The site posed a mixed chemical problem: nonpolar side chains lay among charged ones, much of the surface was made of loops, and a binder had to cover the oily patches without leaving charges unpaired. The target was a 2'-5' RNA ligase family protein from Clostridiaceae, and the binder was a 72-residue miniprotein. All structures were models, and each effect on binding was calculated rather than measured.

Target sequence: MKRYCVIARFDEETDSLFSKWKDKAYSMQKNHYADKPWPPHMTIAAYEDIDEIVLCSWTMEYVKAKRQLPIQFNSLGVYTHGEALDTDVIYVNPCSSLSLVDFYYGFHEKLDEYCGTLGFEYSAKCGNPVFHSTLSICNKNDFNNVFDYLRDNFIATSGRIVALEVYEIPFRLINRFDLIND

Starting binder, the first working design: MSDDDFSFEIAIHMGFIYAYIYDKDDELIAALEAGSEEAITEYEAYEKYSPEVKESLLKRAQEKIDEALAEQ

Predicted starting complex, target first:
């Protein structure tokens, strides 16, 4: 069974800043969970058993007439009881502006039938997005040190969503589709 | 084959546990998903290695996963 995700990518300055935080957070852990191949991003959707061409065609169609989206990052968040191995996820939380919400759900106007179990939490049917850009998947023993670093170094950031990228999971870039830069 | 040529990292992505396999140049060449019997090899570089190297890499990747699960 093939699995895919669609991620939003940020402008170069935001990407560089978040990469710096991610790299330091990674290096501070003794038992680290690699976030190393993933660049800074926000996941928009995930899918199971979808035709790769269908997914890329919709993503291109959705993006081709859209301008880069301003996005404001004002806080850190934590997913407790994380994804696996009893980890916590420390992330940057964007402001849920009307334009971000519209962009997110606009993408979900199609293909939600392919979300499956994997993509349900991102789907329009679920309707409970926690918009986030992961900085660390953090084990319990290092959490306080990692969070202290991130909290002490966090600054509010004005950025943009500049592209959507389609990946095959676990990590293979299929295509990138740029939003209009004007 | 030298163990120094490869590195292994545990990754969590969307609730799945992977052992990522990196070559000496820090390029991701394969991933083993926890509970799988074979590497995910869409990164063709892994497929170029001999059967003996591939078997060793899968064993080391599985050991990394087992280690992570035991540390829970």

## Design 1: positions 17 and 33

Arginine in place of Ile17 and aspartate in place of Glu33 were predicted to weaken binding greatly. Ile17, on the binder's second strand, had rested against target Ala84 and Leu85, whereas arginine found no stable partner. Binder Ile12 also lost target Glu83 and Ala84. Aspartate preserved the salt bridge to target Arg3, so lost nonpolar packing seemed the likelier cause.

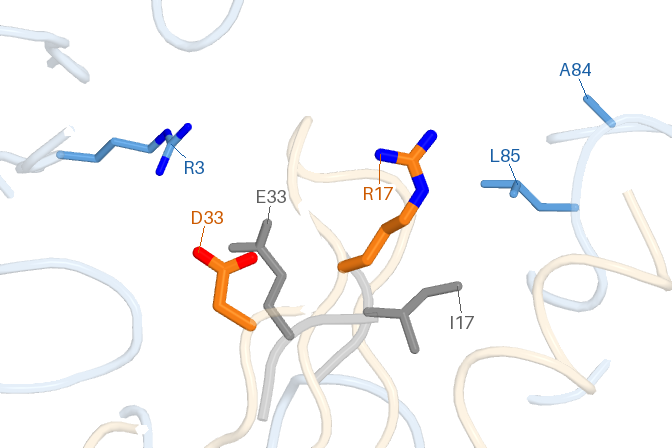
Arginine at 17 and aspartate at 33 near target Arg3, Ala84 and Leu85, with old side chains gray, new ones orange and target residues blue. Here and below, any dashes link polar atoms that lie close in one sampled model; some don't hold up in repeat predictions, and the text doesn't count them.

## Design 2: positions 42 and 68

With lysine in place of Glu42 and phenylalanine in place of Ala68, the binder was predicted to bind far more weakly. Glu42, on the fourth strand, had grazed target Arg172; lysine met target Glu168 but approached the like charge of target Lys2. The helical phenylalanine reached target Tyr33 and Leu85, while binder Ile12 lost target Glu83 and Ala84. Repulsion or crowding could have been responsible.

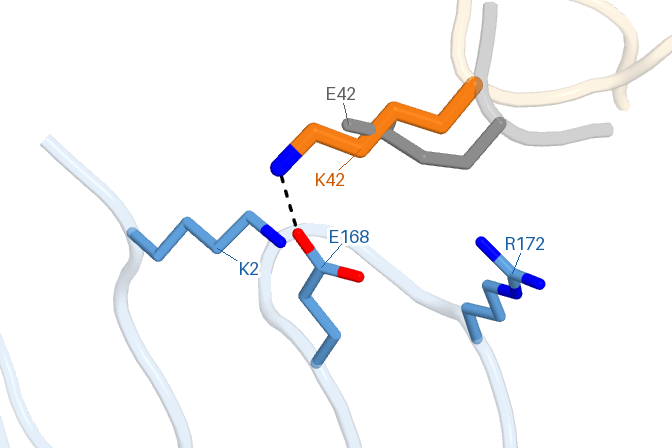
Lysine in place of Glu42, with target Lys2, Glu168 and Arg172.

## Design 3: positions 18 and 33

Glutamate in place of Tyr18 and valine in place of Glu33 were expected to hurt severely. The model gave no reliable binding arrangement. Tyr18 had covered target Pro170, and Glu33, on the third strand, had paired with target Arg3. The edits thus put a charge where a ring had packed and removed one where it had a partner.

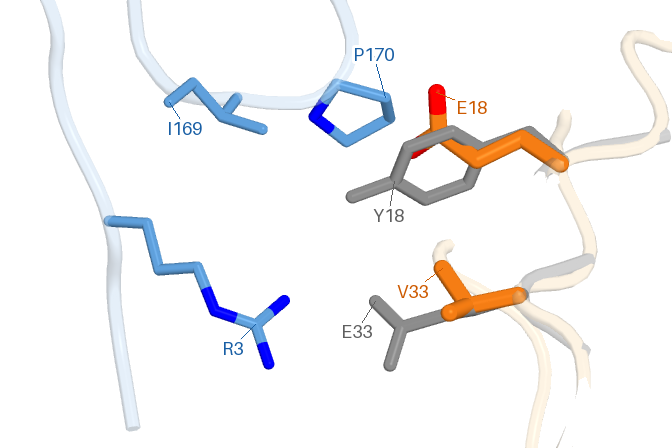
Glutamate at 18 and valine at 33, overlaid on the earlier pose, with target Arg3, Ile169 and Pro170.

## Design 4: positions 69 and 72

Phenylalanine in place of Leu69 and methionine in place of Gln72 left predicted binding about the same, and neither was kept. At the binder's C-terminal end, Leu69 had brushed target Leu85 and Gln72 had lain against it. Both replacements packed on that leucine, apparently with little to gain.

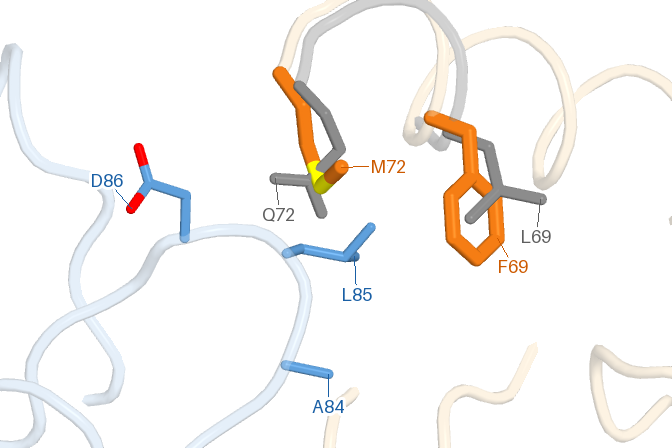
Phenylalanine at 69 and methionine at 72, with target Ala84, Leu85 and Asp86.

## Design 5: positions 20 and 69

Far weaker binding was predicted for arginine in place of Tyr20 with glutamine in place of Leu69. The binder could not be placed with confidence. Tyr20, on the second strand, had lain against target Pro37 and Pro170, whose rings suit an aromatic face. Losing it probably mattered more than altering the marginal contact at 69.

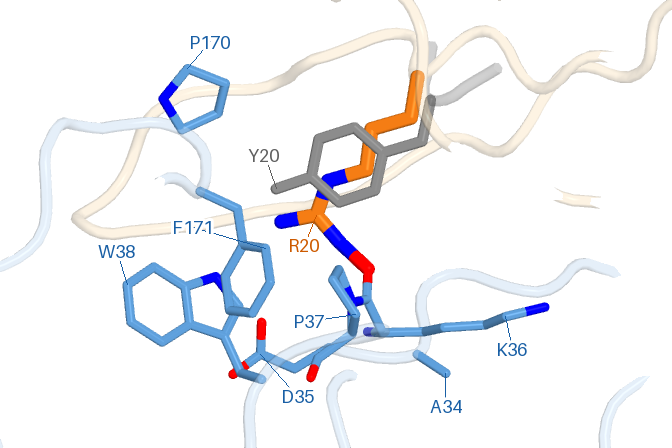
Arginine in place of Tyr20, with target Ala34 through Trp38, Pro170 and Phe171.

## Design 6: positions 12 and 31

Asparagine in place of Ile12 and lysine in place of Ala31 were expected to hurt badly. No dependable complex emerged. Ile12, on the first strand, had nestled among target Tyr33, Glu83, Ala84, Leu85 and Ile137, a largely nonpolar setting ill suited to an amide. Ala31 had touched target Pro170, where a long, charged chain may also have fitted poorly.

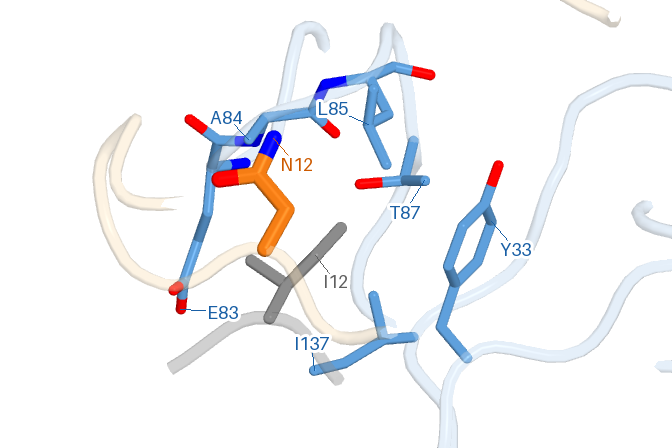
Asparagine in place of Ile12, overlaid on the earlier pose, with target Tyr33, Glu83, Ala84, Leu85, Thr87 and Ile137.

## Design 7: positions 16 and 26

Isoleucine in place of Phe16 and glutamate in place of Asp26 were predicted to tighten binding, and both entered the working design. Isoleucine packed against target Arg3 as phenylalanine had, and neither loop residue at 26 held a lasting contact. Binder Glu9 traded its salt bridge with target Lys36 for a hydrogen bond to target His32, while binder His13 and Tyr20 shifted partners. The branched isoleucine may have suited the second strand, but the contacts did not clearly explain the gain.

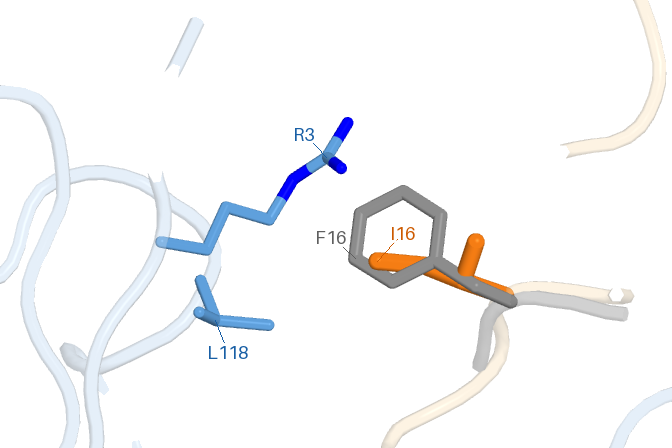
Isoleucine in place of Phe16, with target Arg3 and Leu118.

## Design 8: positions 9 and 16

The design with arginine in place of Glu9 and leucine in place of Ile16 was predicted to bind more weakly. Glu9, on the first strand, had hydrogen-bonded to target Tyr26, His32 and the backbone of Ala34. Arginine, a poor acceptor, retained only packing against Ala34. Leucine still touched target Arg3, which pointed to the lost hydrogen bonds as the likelier cause.

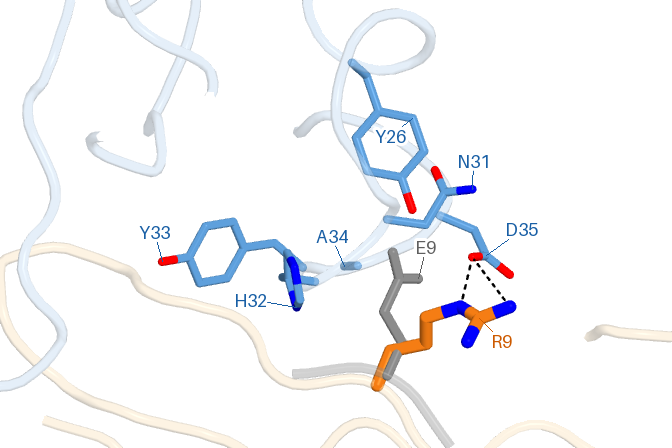
Arginine in place of Glu9, with target Tyr26 and Asn31 through Asp35.

## Design 9: positions 20 and 42

Leucine in place of Tyr20 and glutamine in place of Glu42 were expected to hurt. Tyrosine had spanned target Ala34, Pro170 and Phe171; the smaller leucine reached only Phe171. Glutamine escaped the like charge of target Glu168 and formed backbone hydrogen bonds with target Ile169 and Arg172, but gave up a salt bridge to Arg172. The new bonds apparently did not offset the losses.

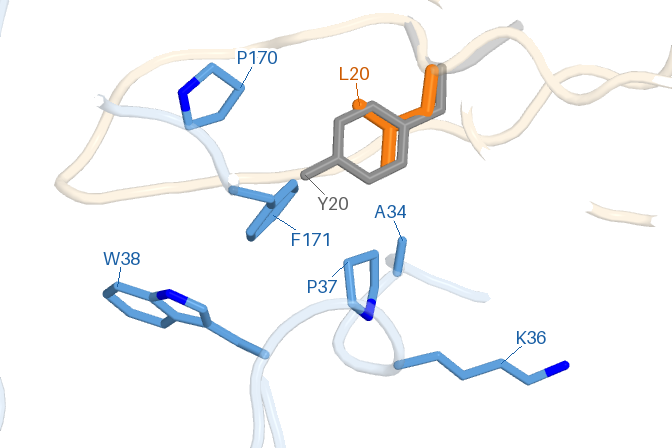
Leucine in place of Tyr20, with target Ala34, Lys36, Pro37, Trp38, Pro170 and Phe171.

## Design 10: positions 9 and 20

Predicted binding weakened with aspartate in place of Glu9 and phenylalanine in place of Tyr20. Aspartate lost the hydrogen bonds of Glu9 and merely skimmed target Tyr26 and Lys36, suggesting that reach mattered as well as charge. Phenylalanine held target Pro170 and gained Pro37 but left Ala34 and Phe171. The cost of removing the hydroxyl could not be separated from that of shortening the acid.

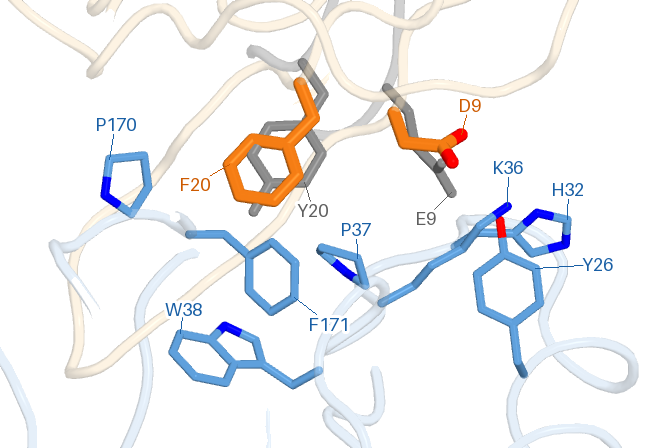
Aspartate at 9 and phenylalanine at 20, with target Tyr26, His32, Lys36, Pro37, Trp38, Pro170 and Phe171.

## Design 11: positions 20 and 26

Lysine in place of Tyr20 and aspartate in place of Glu26 gave much weaker predicted binding. Lysine formed a salt bridge with target Asp35 but abandoned the tyrosine's packing, and binder Ile10 lost its backbone hydrogen bond to target Ala34. Position 26 remained without a regular partner. An ion pair seemed a poor substitute for the ring.

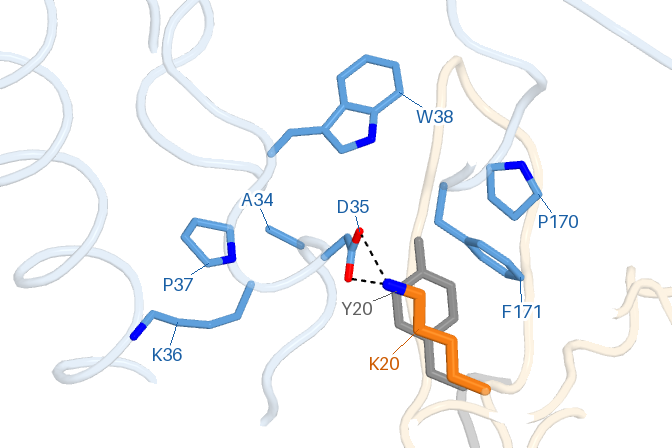
Lysine in place of Tyr20, with target Ala34 through Trp38, Pro170 and Phe171.

## Design 12: positions 13 and 26

Valine in place of His13, with aspartate in place of Glu26, was expected to help, and both edits were carried forward. His13, on the first strand, had hydrogen-bonded to target Trp38 and packed against it and Pro170. Valine instead met target Ile169, a nonpolar match. Binder Tyr20 moved onto target Pro37 and bonded to the backbone of Pro170, perhaps using the freed space. Asp26, a return to the starting residue, only just reached target Lys36, making valine the more plausible contributor.

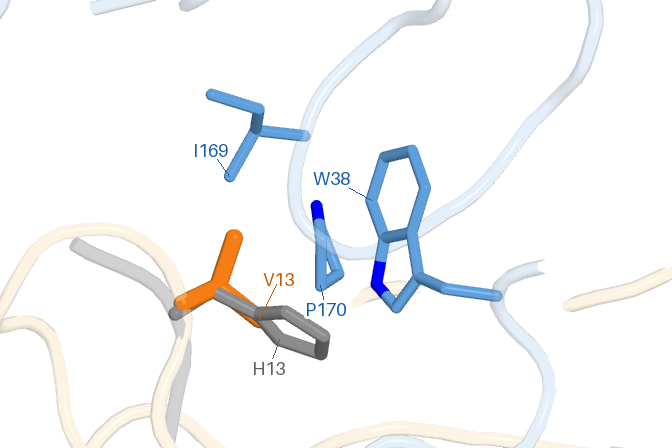
Valine in place of His13, with target Trp38, Ile169 and Pro170.

## Design 13: positions 33 and 72

A large loss in predicted binding followed phenylalanine in place of both Glu33 and Gln72. At 33, the salt bridge to target Arg3 gave way to a glancing touch. At 72, the ring kept target Leu85 and added Asp86. Since methionine had been tolerated there, the broken salt bridge was the stronger suspect.

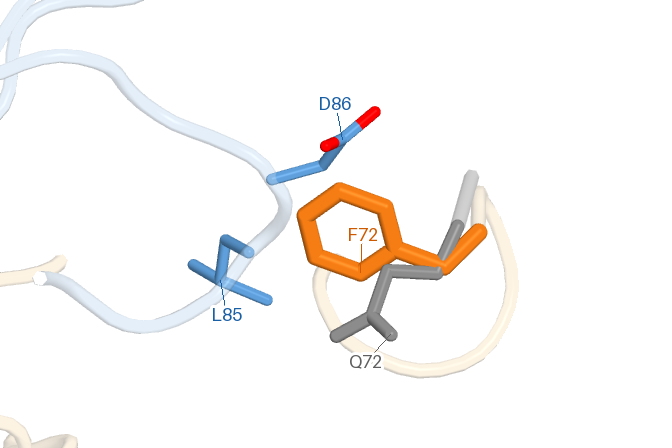
Phenylalanine in place of Gln72, with target Leu85 and Asp86.

## Design 14: positions 14 and 22

With phenylalanine in place of both Met14 and Tyr22, the binder was predicted to bind more tightly and became the working design. From the loop between the first two strands, Met14 had reached target Cys5, Thr43, Ala46, Leu118 and Tyr122. Phenylalanine kept these contacts and the backbone hydrogen bond to target Glu83, and added target Ile169, suggesting that a rigid ring filled the pocket better. Phe22 lay against target Lys36 as tyrosine had. Binder Asp26 also gained a salt bridge to Lys36, and Tyr20 a hydrogen bond to target Trp38, so either edit could have contributed.

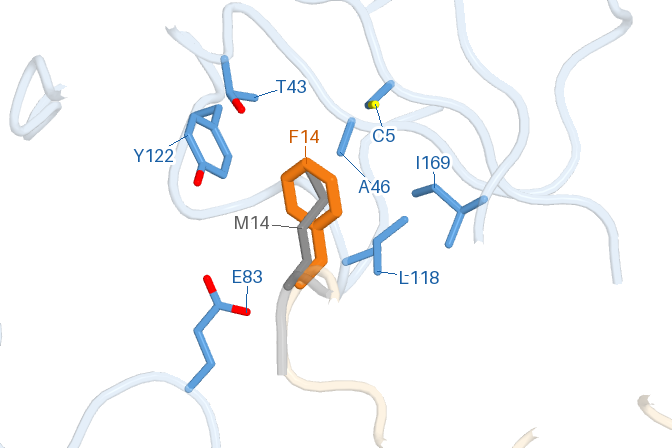
Phenylalanine in place of Met14, with target Cys5, Thr43, Ala46, Glu83, Leu118, Tyr122 and Ile169.

## Design 15: positions 33 and 42

Leucine in place of Glu33 and glutamine in place of Glu42 were expected to hurt greatly. Leucine lost the salt bridge to target Arg3 and found no replacement. Glutamine touched target Arg172 without the earlier backbone hydrogen bond, and binder Tyr43 no longer packed on target Phe171 and Arg172. Both changes plausibly loosened the interface.

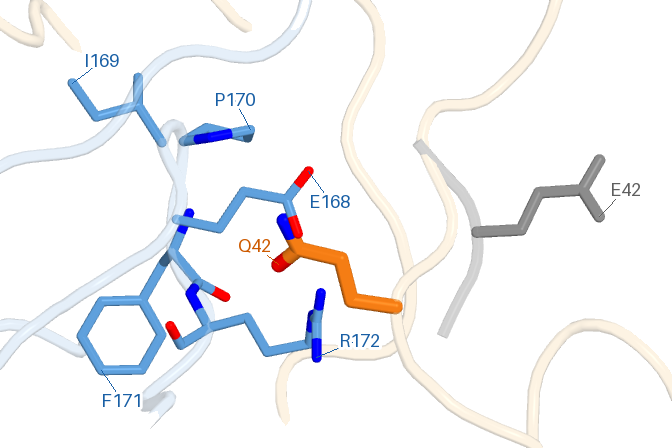
Glutamine in place of Glu42, with the old binder overlaid on the new pose, beside target Glu168 through Arg172.

## What the predictions favored

Design 14 was the best overall, with a confidently modelled interface and far tighter predicted binding than the start. It carried valine in place of His13, phenylalanine in place of Met14 and Tyr22, and isoleucine in place of Phe16.

Final sequence: MSDDDFSFEIAIVFGIIYAYIFDKDDELIAALEAGSEEAITEYEAYEKYSPEVKESLLKRAQEKIDEALAEQ

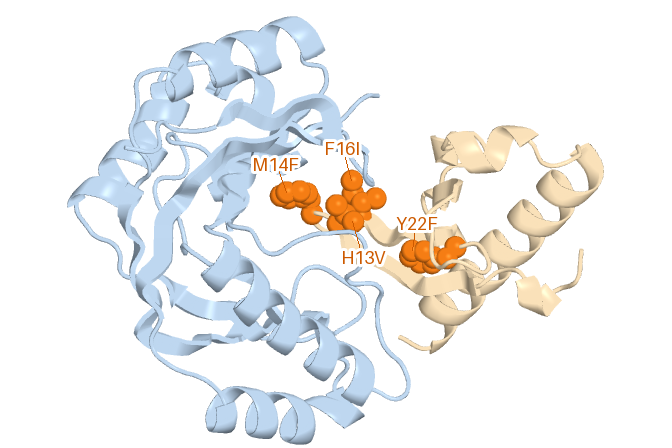
The final complex, with the target pale blue, the binder pale orange and side chains that differ from the start as orange spheres.

Because edits came in pairs, individual preferences remained inferences. The predictions favored a nonpolar center on the binder: an aromatic ring at 14 in the pocket lined by target Leu118 and Tyr122, a small branched residue at 13 against target Ile169, and isoleucines at 12 and 17 against target Ala84 and Leu85 and at 16 beside target Arg3. Binder Tyr18 and Tyr20 covered the target's proline-bearing loops, with Tyr20 supplying both a ring and a hydroxyl.

Around that center, the predictions favored glutamate at binder position 9 to reach target Tyr26 and Lys36, at 33 to pair with target Arg3, and at 42 beside target Arg172. Added bulk at the C-terminal end brought no predicted benefit. The changes to avoid were polar or charged replacements at 12, 17, 18 and 31, loss of the tyrosine at 20, and shortening, neutralizing or reversing those glutamates.